The starting design is an antibody Fv that sits across a largely helical surface of a DUF3263 domain-containing protein from Branchiibius hedensis. Every structure and binding outcome described here is computed, not measured.

Target: MSETRSNAESRPSMADLLAFERAWLGRRRDGAYDAAVRQEFGVTTVRHLQRVNALLDDPEAMALDPVTCRVLRSRRAAGMRQRG

Starting design: VH: EVQLQESGPSLVKPSQTLSLTCSVTGDSDIDNSWSWIRKFPGNKLEYMGYIAYDGYAYYHPSLKSRISITRDTSKNQYYLQLNSVTTEDTATYYCASSGGSVWGAGTTVTVSS VL: DIVLTQSPATLSVTPGDSVSLSCRASQSIGLNLHWYQQKSHESPRLLIKYADVLVSGIPSRFSGSGSGTDFTLSINSVETEDFGMYFCQQSYSQPYTFGGGTKLEIK

In silico complex, binder last:
């Protein structure tokens, strides 16, 4: 029964992920980012970024924080063009 | 509805090792970090460290030489060990989930001879 | 270590008053400031994340503002259950640190 709600109790909400990413928009994602991700969410940066990428594809993300979503979407698109 | 409960001795003698257990119940995933925080007399809070889902542990630099945070994921238990305690380690000890969203009730430990 | 200085140390108010609690950081911490409430004989409860994000389930009379070094927790129309200690905490850099607290008490 409870598995159908997924890991809601141990998994951050979309709002939590966006609030964290908003706080990092003006900072370089380096070792401090990796440490913050572990401390705030308990997962590796790779897993965290998978969660962030998934929320950016969710149409409700723009309703919660459109500015952060636009910045993160723009950065994802720039990285896909393989520029440095 | 994750619930956290600290357990361990309420009185420890100076120079001994303080050992506390955080028991986690409810619909928790092992994908989390579990922190230890203590509150000293006078309402000063100190973030002691955490253990992440993969076993990585972080320790406050001032405690690094005498602290250990470990886990037994099969029991959903997380452990704090603090060696060589002094009266300055008297505090209420809490465990908390990542981000501080859920806290245990706390356990008061007095270090006294 | 980043020092967080909370003021006032004690704030005495009557239910229905609106109040502001201050937290000042020793260096810029951007938006990486969180607010906790701790009532007598209870564990801390997270109220505000990242300066201004209200935690789900927390009454809307609580709000946060600020960035950089100066942060404010505001309570519109204090209720009797709001009395207790309030702590700010930074997550900008390790070790994470807490402020010394503000006691909100009944006048």
């Amino acid at each position: 029964m409870s598995e159908t709600r997924s890991n809601a109790e141990s998994r951050p909400s979309m709002a939590d992920l966006l609030a964290f990413e908003r706080a990092w928009l003006g900072r370089r994602r380096d070792g401090a980012y990796d440490a913050a991700v572990r401390q705030e969410f308990g997962v590796t940066t790779v897993r965290h970024l998978q969660r962030v990428n998934a929320l950016l594809d969710d149409p409700e993300a723009m309703a919660l924080d459109p500015v952060t979503c636009r910045v993160l979407r723009s950065r994802r698109a720039a990285g896909m063009r393989q520029r440095g | 509805e994750v619930q956290l409960q600290e357990s361990g001795p309420s009185l420890v003698k100076p120079s001994q090792t303080l050992s506390l257990t955080c028991s986690v119940t409810g619909d928790s995933d092992i994908d989390n970090s579990w922190s230890w925080i203590r509150k000293f007399p006078g309402n000063k809070l100190e973030y002691m460290g955490y253990i992440a889902y993969d076993g990585y542990a972080y320790y406050h630099p001032s405690l690094k030489s005498r602290i250990s945070i470990t886990r037994d994921t099969s029991k959903n238990q997380y452990y704090l060990q603090l060696n060589s305690v002094t009266t300055e380690d008297t505090a209420t000890y809490y465990c908390a989930s990542s981000g501080g969203s859920v806290w245990g009730a706390g356990t008061t430990v007095t270090v006294s001879s | 270590d980043i020092v967080l200085t909370q003021s006032p140390a004690t704030l005495s108010v009557t239910p229905g008053d609106s109040v502001s609690l201050s937290c000042r950081a020793s260096q810029s911490i951007g938006l990486n400031l969180h607010w906790y409430q701790q009532k007598s004989h209870e564990s801390p409860r997270l109220l505000i994340k990242y300066a201004d994000v209200l935690v789900s389930g927390i009454p809307s009379r609580f709000s946060g503002s600020g960035s950089g070094t100066d942060f404010t927790l505001s309570i519109n129309s204090v209720e009797t259950e709001d009395f207790g200690m309030y702590f700010c905490q930074q997550s900008y850099s390790q070790p994470y640190t807490f402020g010394g607290g503000t006691k909100l008490e009944i006048k």

Binder residues carry HC or LC for the heavy or light chain, and all others belong to the target. Numbering is sequential along each chain.

The heavy chain gathers around the target's R38 to T44, laying tyrosines against it, while HC D54 and HC D31 form salt bridges with R38 and R47. The light chain covers D16 to R27, with HC and LC meeting at Q39.

## Round 1: CDR-H1 and CDR-L3

HC D29->N / LC S91->G / LC Y96->W leaves predicted binding about the same. The tryptophan keeps the tyrosine's contact with Q39 and reaches A35, and the glycine grazes W24 and A36, but HC N29 lets go of N7. Gains and losses may cancel. The starting sequence remains the working design, which changes only when a variant outranks it.

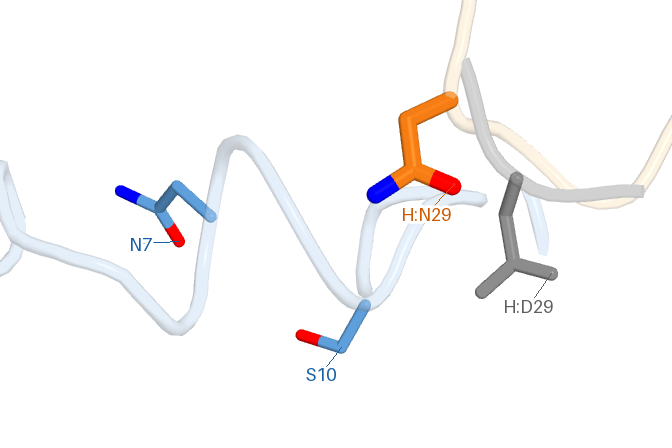
HC D29->N near N7 and S10, with the old side chain gray, the new one orange and target residues blue. Only one of the repeated predictions is pictured each time, with dashes for its possible hydrogen bonds; the description keeps to bonds found in a majority of the models.

## Round 2: A charge reversal

HC D31->K ranks about level with the working design and is not kept. The aspartate touches V43 and pairs with R47, whereas the lysine lies against E9 and S10, which may compensate for the missing salt bridge.

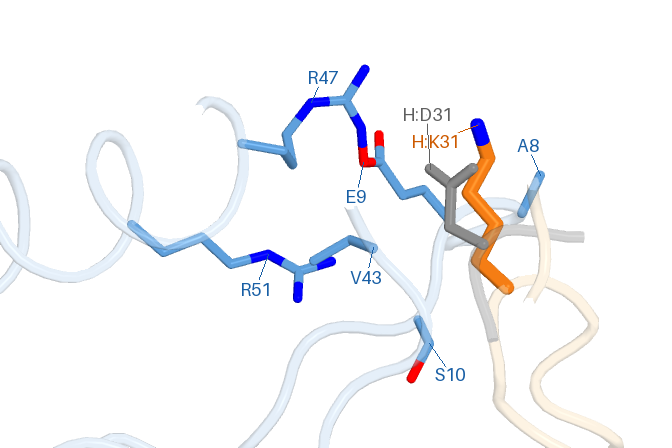
HC D31->K with E9, S10, V43 and R47.

## Round 3: Tyrosines out and in

HC D27->N / HC Y56->A / LC N32->Y is predicted to bind far worse. The variant cannot be placed reliably on the target. Stripping the HC Y56 ring from R38 could be responsible, as could crowding A23, W24 and R27 with a new ring.

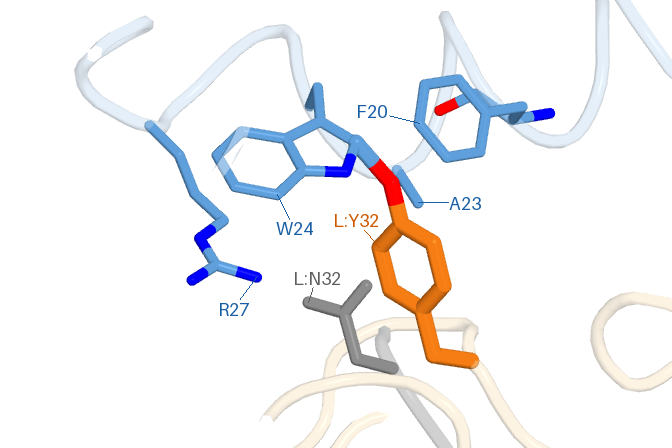
LC N32->Y beside F20, A23, W24 and R27.

## Round 4: Glycine in CDR-H1

HC N32->G is expected to enhance affinity and joins the working design. The asparagine only brushes F41 and G42, but the glycine forms a backbone-to-backbone hydrogen bond with G42, and HC A52 settles against R38. Having no side chain probably lets the loop approach more closely.

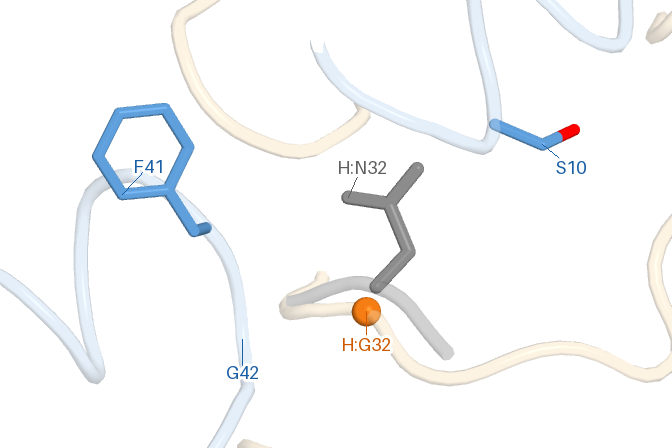
HC N32->G beside F41 and G42.

## Round 5: Two alanines

HC D27->A / LC L31->A brings a large predicted loss. In the working design, HC D27 forms a salt bridge with R5, and LC L31 rests on R22 and A23. The alanines retain only the A23 contact, and either truncation could account for the drop.

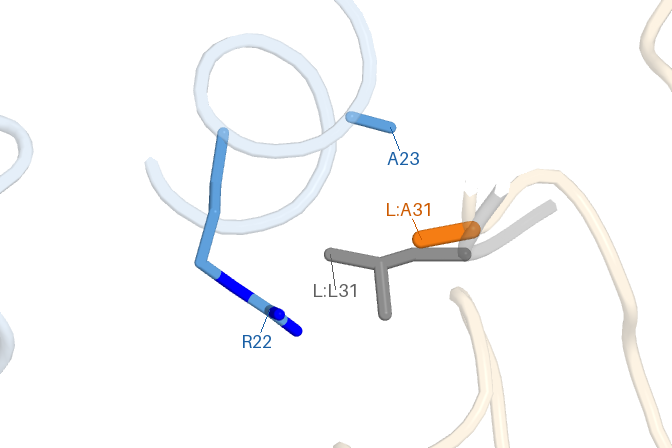
LC L31->A with R22 and A23.

## Round 6: Arginine at HC 33

HC S33->R ranks far lower. The serine sits lightly beside R38, Q39 and G42. Arginine hydrogen-bonds to the backbone of Q39 and E40, but the binder shifts, and other residues lose contacts with R38, V43 and T44. The site seems too tight for a long side chain.

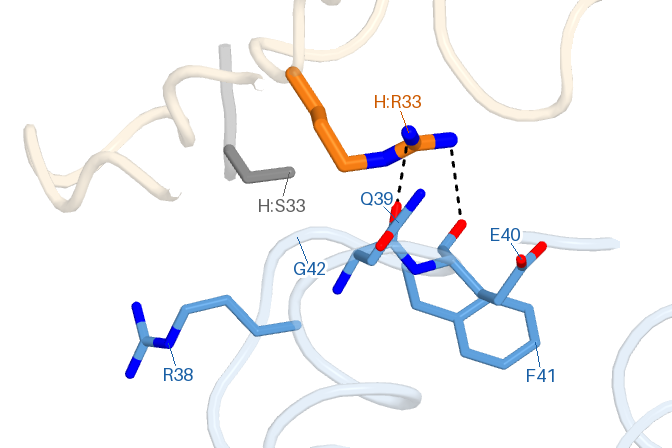
HC S33->R along the target's R38 to G42.

## Round 7: An amide and two acids

HC Y50->Q / LC N32->E / LC Y92->D is predicted to weaken binding sharply, and no dependable pose emerges. Two rings disappear, one from R38 and Q39 and one from R27. Acids near R27 might look complementary, but they apparently cannot make up for that packing.

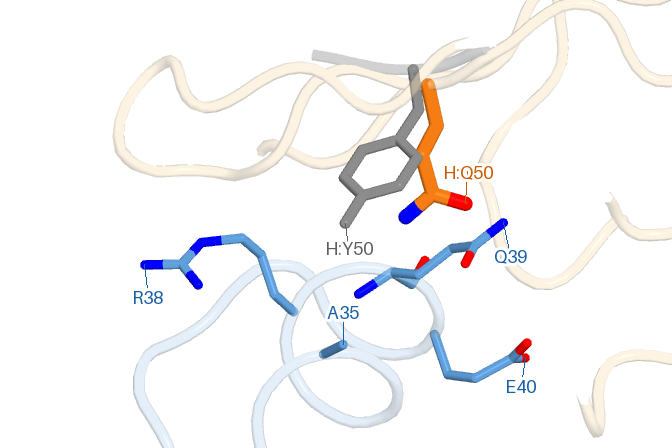
HC Y50->Q near R38 and Q39, with the variant laid onto the working design's pose.

## Round 8: All three heavy-chain loops

HC S28->Y / HC Y53->S / HC S97->Y is predicted to bind better, and all three replacements carry forward. Where the old ring lies over G42, V43 and T44, HC S53 hydrogen-bonds to the G42 backbone through both its hydroxyl and its own backbone.

The binder shifts: both new tyrosines graze R11, HC D29 leans on it, and HC D31 gains a salt bridge with R51. This round alone cannot divide the credit.

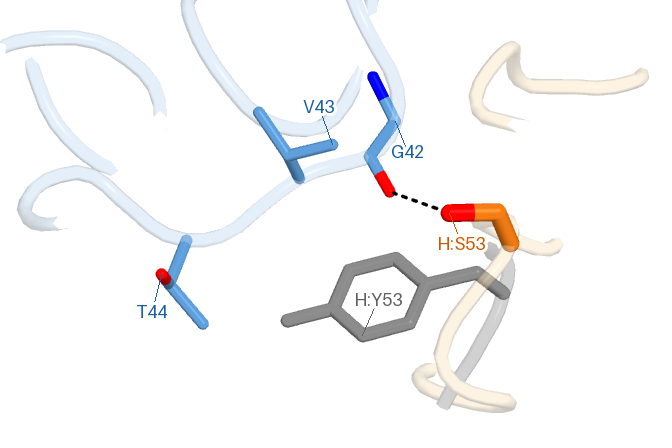
HC Y53->S with G42, V43 and T44.

## Round 9: HC 34 and HC 99

HC W34->Y / HC G99->S gives a predicted gain, and both enter the working design. The glycine only skims Q39, while the serine hydrogen-bonds to E40, whose carboxylate suits a hydroxyl donor. LC Y96 also bonds to E40 and LC Q94 to Q39, though HC Y47 leaves Q39. Neither residue at HC 34 holds a target contact, so any effect there is probably indirect.

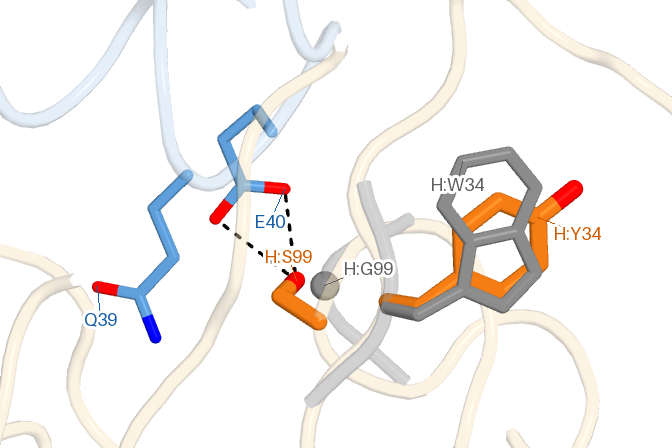
HC W34->Y / HC G99->S with Q39 and E40.

## Round 10: HC 29 and HC 99

HC D29->N / HC S99->A is expected to reduce affinity. Alanine rests against Q39 but lacks the hydroxyl that bonds to E40. HC N29 leaves R11, and HC D27 and HC Y28 lose their bonds to that arginine, so either site could explain the result.

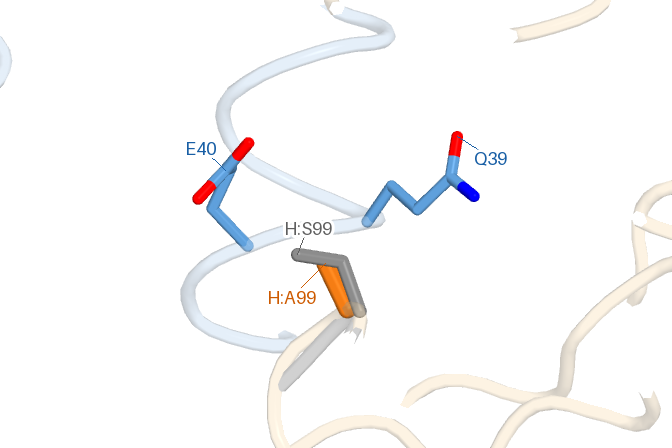
HC S99->A beside Q39 and E40.

## Round 11: Three serines

HC Y97->S / LC Q94->S / LC Y96->S ranks much lower. The light-chain serines appear too short to keep the hydrogen bonds to Q39 and E40, and HC S97 no longer reaches R11. The binder also moves, and the CDR-H1 bonds to R11 break.

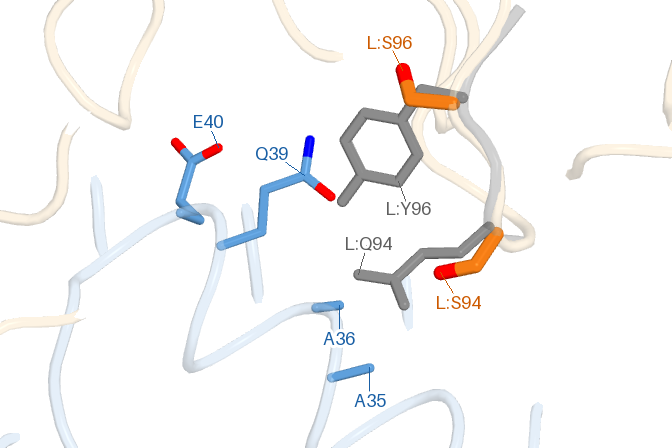
LC Q94->S / LC Y96->S near A35, Q39 and E40.

## Round 12: A reversion at HC 28

HC Y28->S is predicted to bind worse. The tyrosine's backbone hydrogen bond to R11 gives way to a faint contact with S10, and HC D27 and HC D29 also loosen on R11. Since that bond comes from the backbone, the ring may help by positioning the loop.

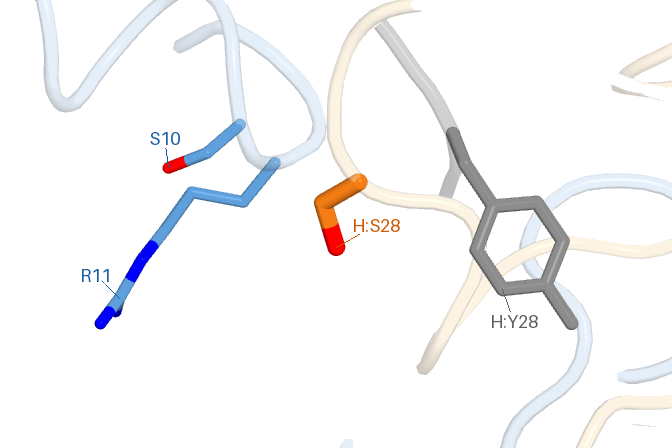
HC Y28->S with S10 and R11.

## Round 13: Valine at HC 53

With HC S53->V, the result is a predicted loss. Both hydrogen bonds to G42 vanish, and valine finds no lasting contact. It has no hydroxyl, and its branched shape may hold the backbones apart.

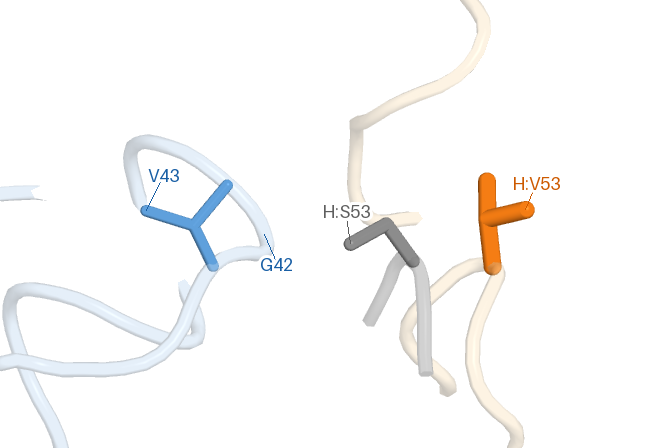
HC S53->V near G42 and V43.

## Round 14: Aromatics in CDR-H1

HC D31->W / HC S33->Y is expected to reduce affinity greatly. Without a reliable pose, the cause is uncertain. Tryptophan cannot form the aspartate's salt bridges with R47 and R51, and tyrosine probably crowds the spot where serine meets the Q39 backbone.

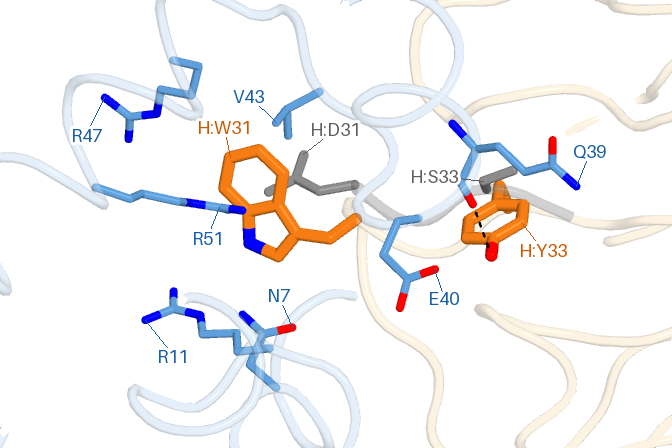
HC D31->W / HC S33->Y with Q39, E40, R47 and R51.

## Round 15: Two lysines and a leucine

HC S33->K / LC Y50->L / LC D52->K is predicted to bind much worse, and its placement is unresolved. LC Y50 had covered A19, F20 and A23, while LC D52 had paired with R22. Reduced packing, repulsion from R22 and crowding at Q39 are all plausible causes.

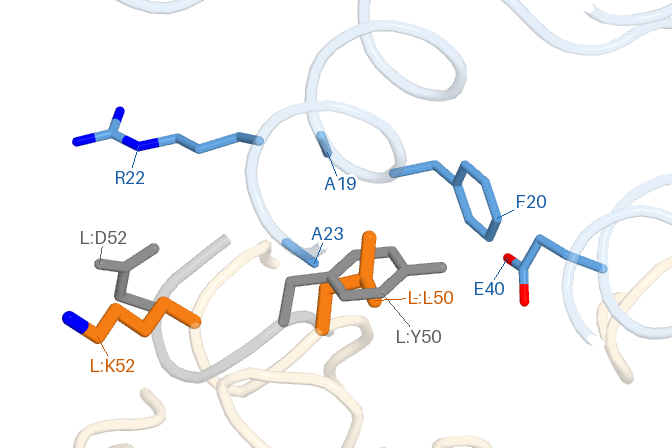
LC Y50->L / LC D52->K with A19, F20, R22 and A23.

## Round 16: HC 35 and HC 99

HC S35->Y / HC S99->A ranks lower. The tyrosine turns a glancing contact with Q39 into packing and a hydrogen bond to its backbone. However, both HC 99 and HC S98 lose their bonds to E40, which may outweigh that addition.

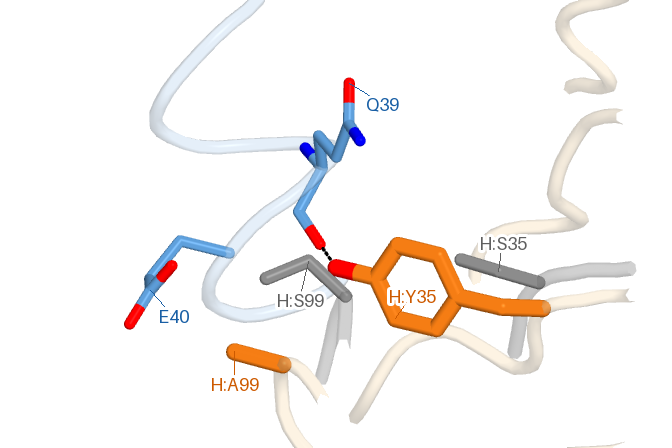
HC S35->Y / HC S99->A beside Q39 and E40.

## Round 17: Charged side chains

HC D31->E / HC Y50->R / LC Y50->D produces a large predicted loss, with no trustworthy pose. In the earlier arrangement, the arginine would face the like charge of R38, and the aspartate would meet the nonpolar A19, F20 and A23. Both look like poor substitutes for a ring, though neither is tested alone.

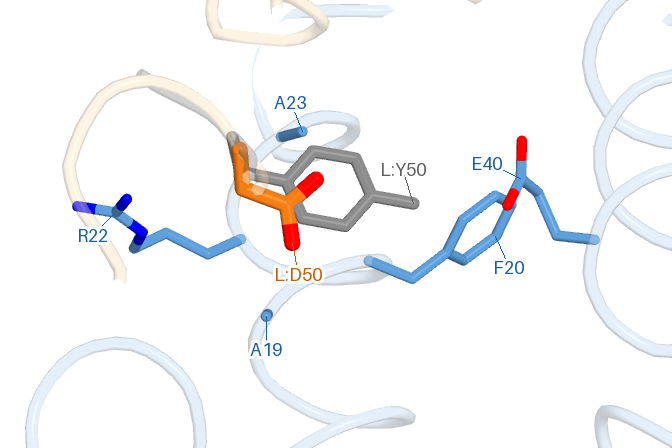
LC Y50->D near A19, F20 and A23, with the variant laid onto the working design's pose.

## Round 18: HC 31 and HC 53

HC D31->R / HC S53->N is predicted to weaken binding. Arginine gives up the salt bridges to R47 and R51 and merely brushes S10. Asparagine keeps the backbone-to-backbone bond with G42 but not the serine's side-chain bond. CDR-H1 also loses bonds to R11, so several causes are possible.

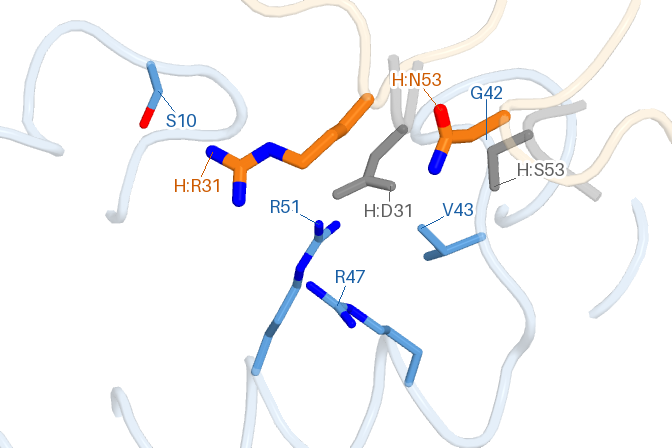
HC D31->R / HC S53->N with S10, G42, R47 and R51.

## What this target wants

The best design is the one from round 9, which ranks far higher than the start. It carries HC S28->Y / HC N32->G / HC W34->Y / HC Y53->S / HC S97->Y / HC G99->S.

Final design: VH: EVQLQESGPSLVKPSQTLSLTCSVTGDYDIDGSYSWIRKFPGNKLEYMGYIASDGYAYYHPSLKSRISITRDTSKNQYYLQLNSVTTEDTATYYCAYSSGSVWGAGTTVTVSS VL: DIVLTQSPATLSVTPGDSVSLSCRASQSIGLNLHWYQQKSHESPRLLIKYADVLVSGIPSRFSGSGSGTDFTLSINSVETEDFGMYFCQQSYSQPYTFGGGTKLEIK

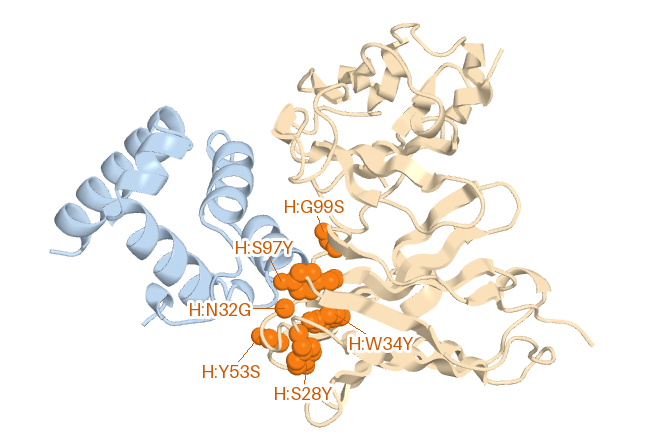
The final complex, with the target pale blue, the binder pale orange and side chains that differ from the start as orange spheres.

The predictions favor small residues facing the target's Q39 to G42: glycine at HC 32, and serines at HC 33, HC 53 and HC 99 that hydrogen-bond to Q39, G42 and E40. Around them, they favor keeping tyrosines: HC Y50 and HC Y56 on R38, LC Y96 at Q39 and E40, LC Y92 on R27, and LC Y50 on the nonpolar patch around F20. The evidence for those rings comes from combined replacements, whereas HC Y28, near R11, is supported by its own reversion.

Acids meet the target's arginines in the best model, with HC D27 at R11, HC D54 at R38, LC D52 at R22, and HC D31 at R47 and R51, although HC 31 tolerates lysine in the starting design. The predictions argue against bulk at HC 33, nonpolar replacements for the bonding serines, and trading the packed rings of the final interface for short or charged side chains.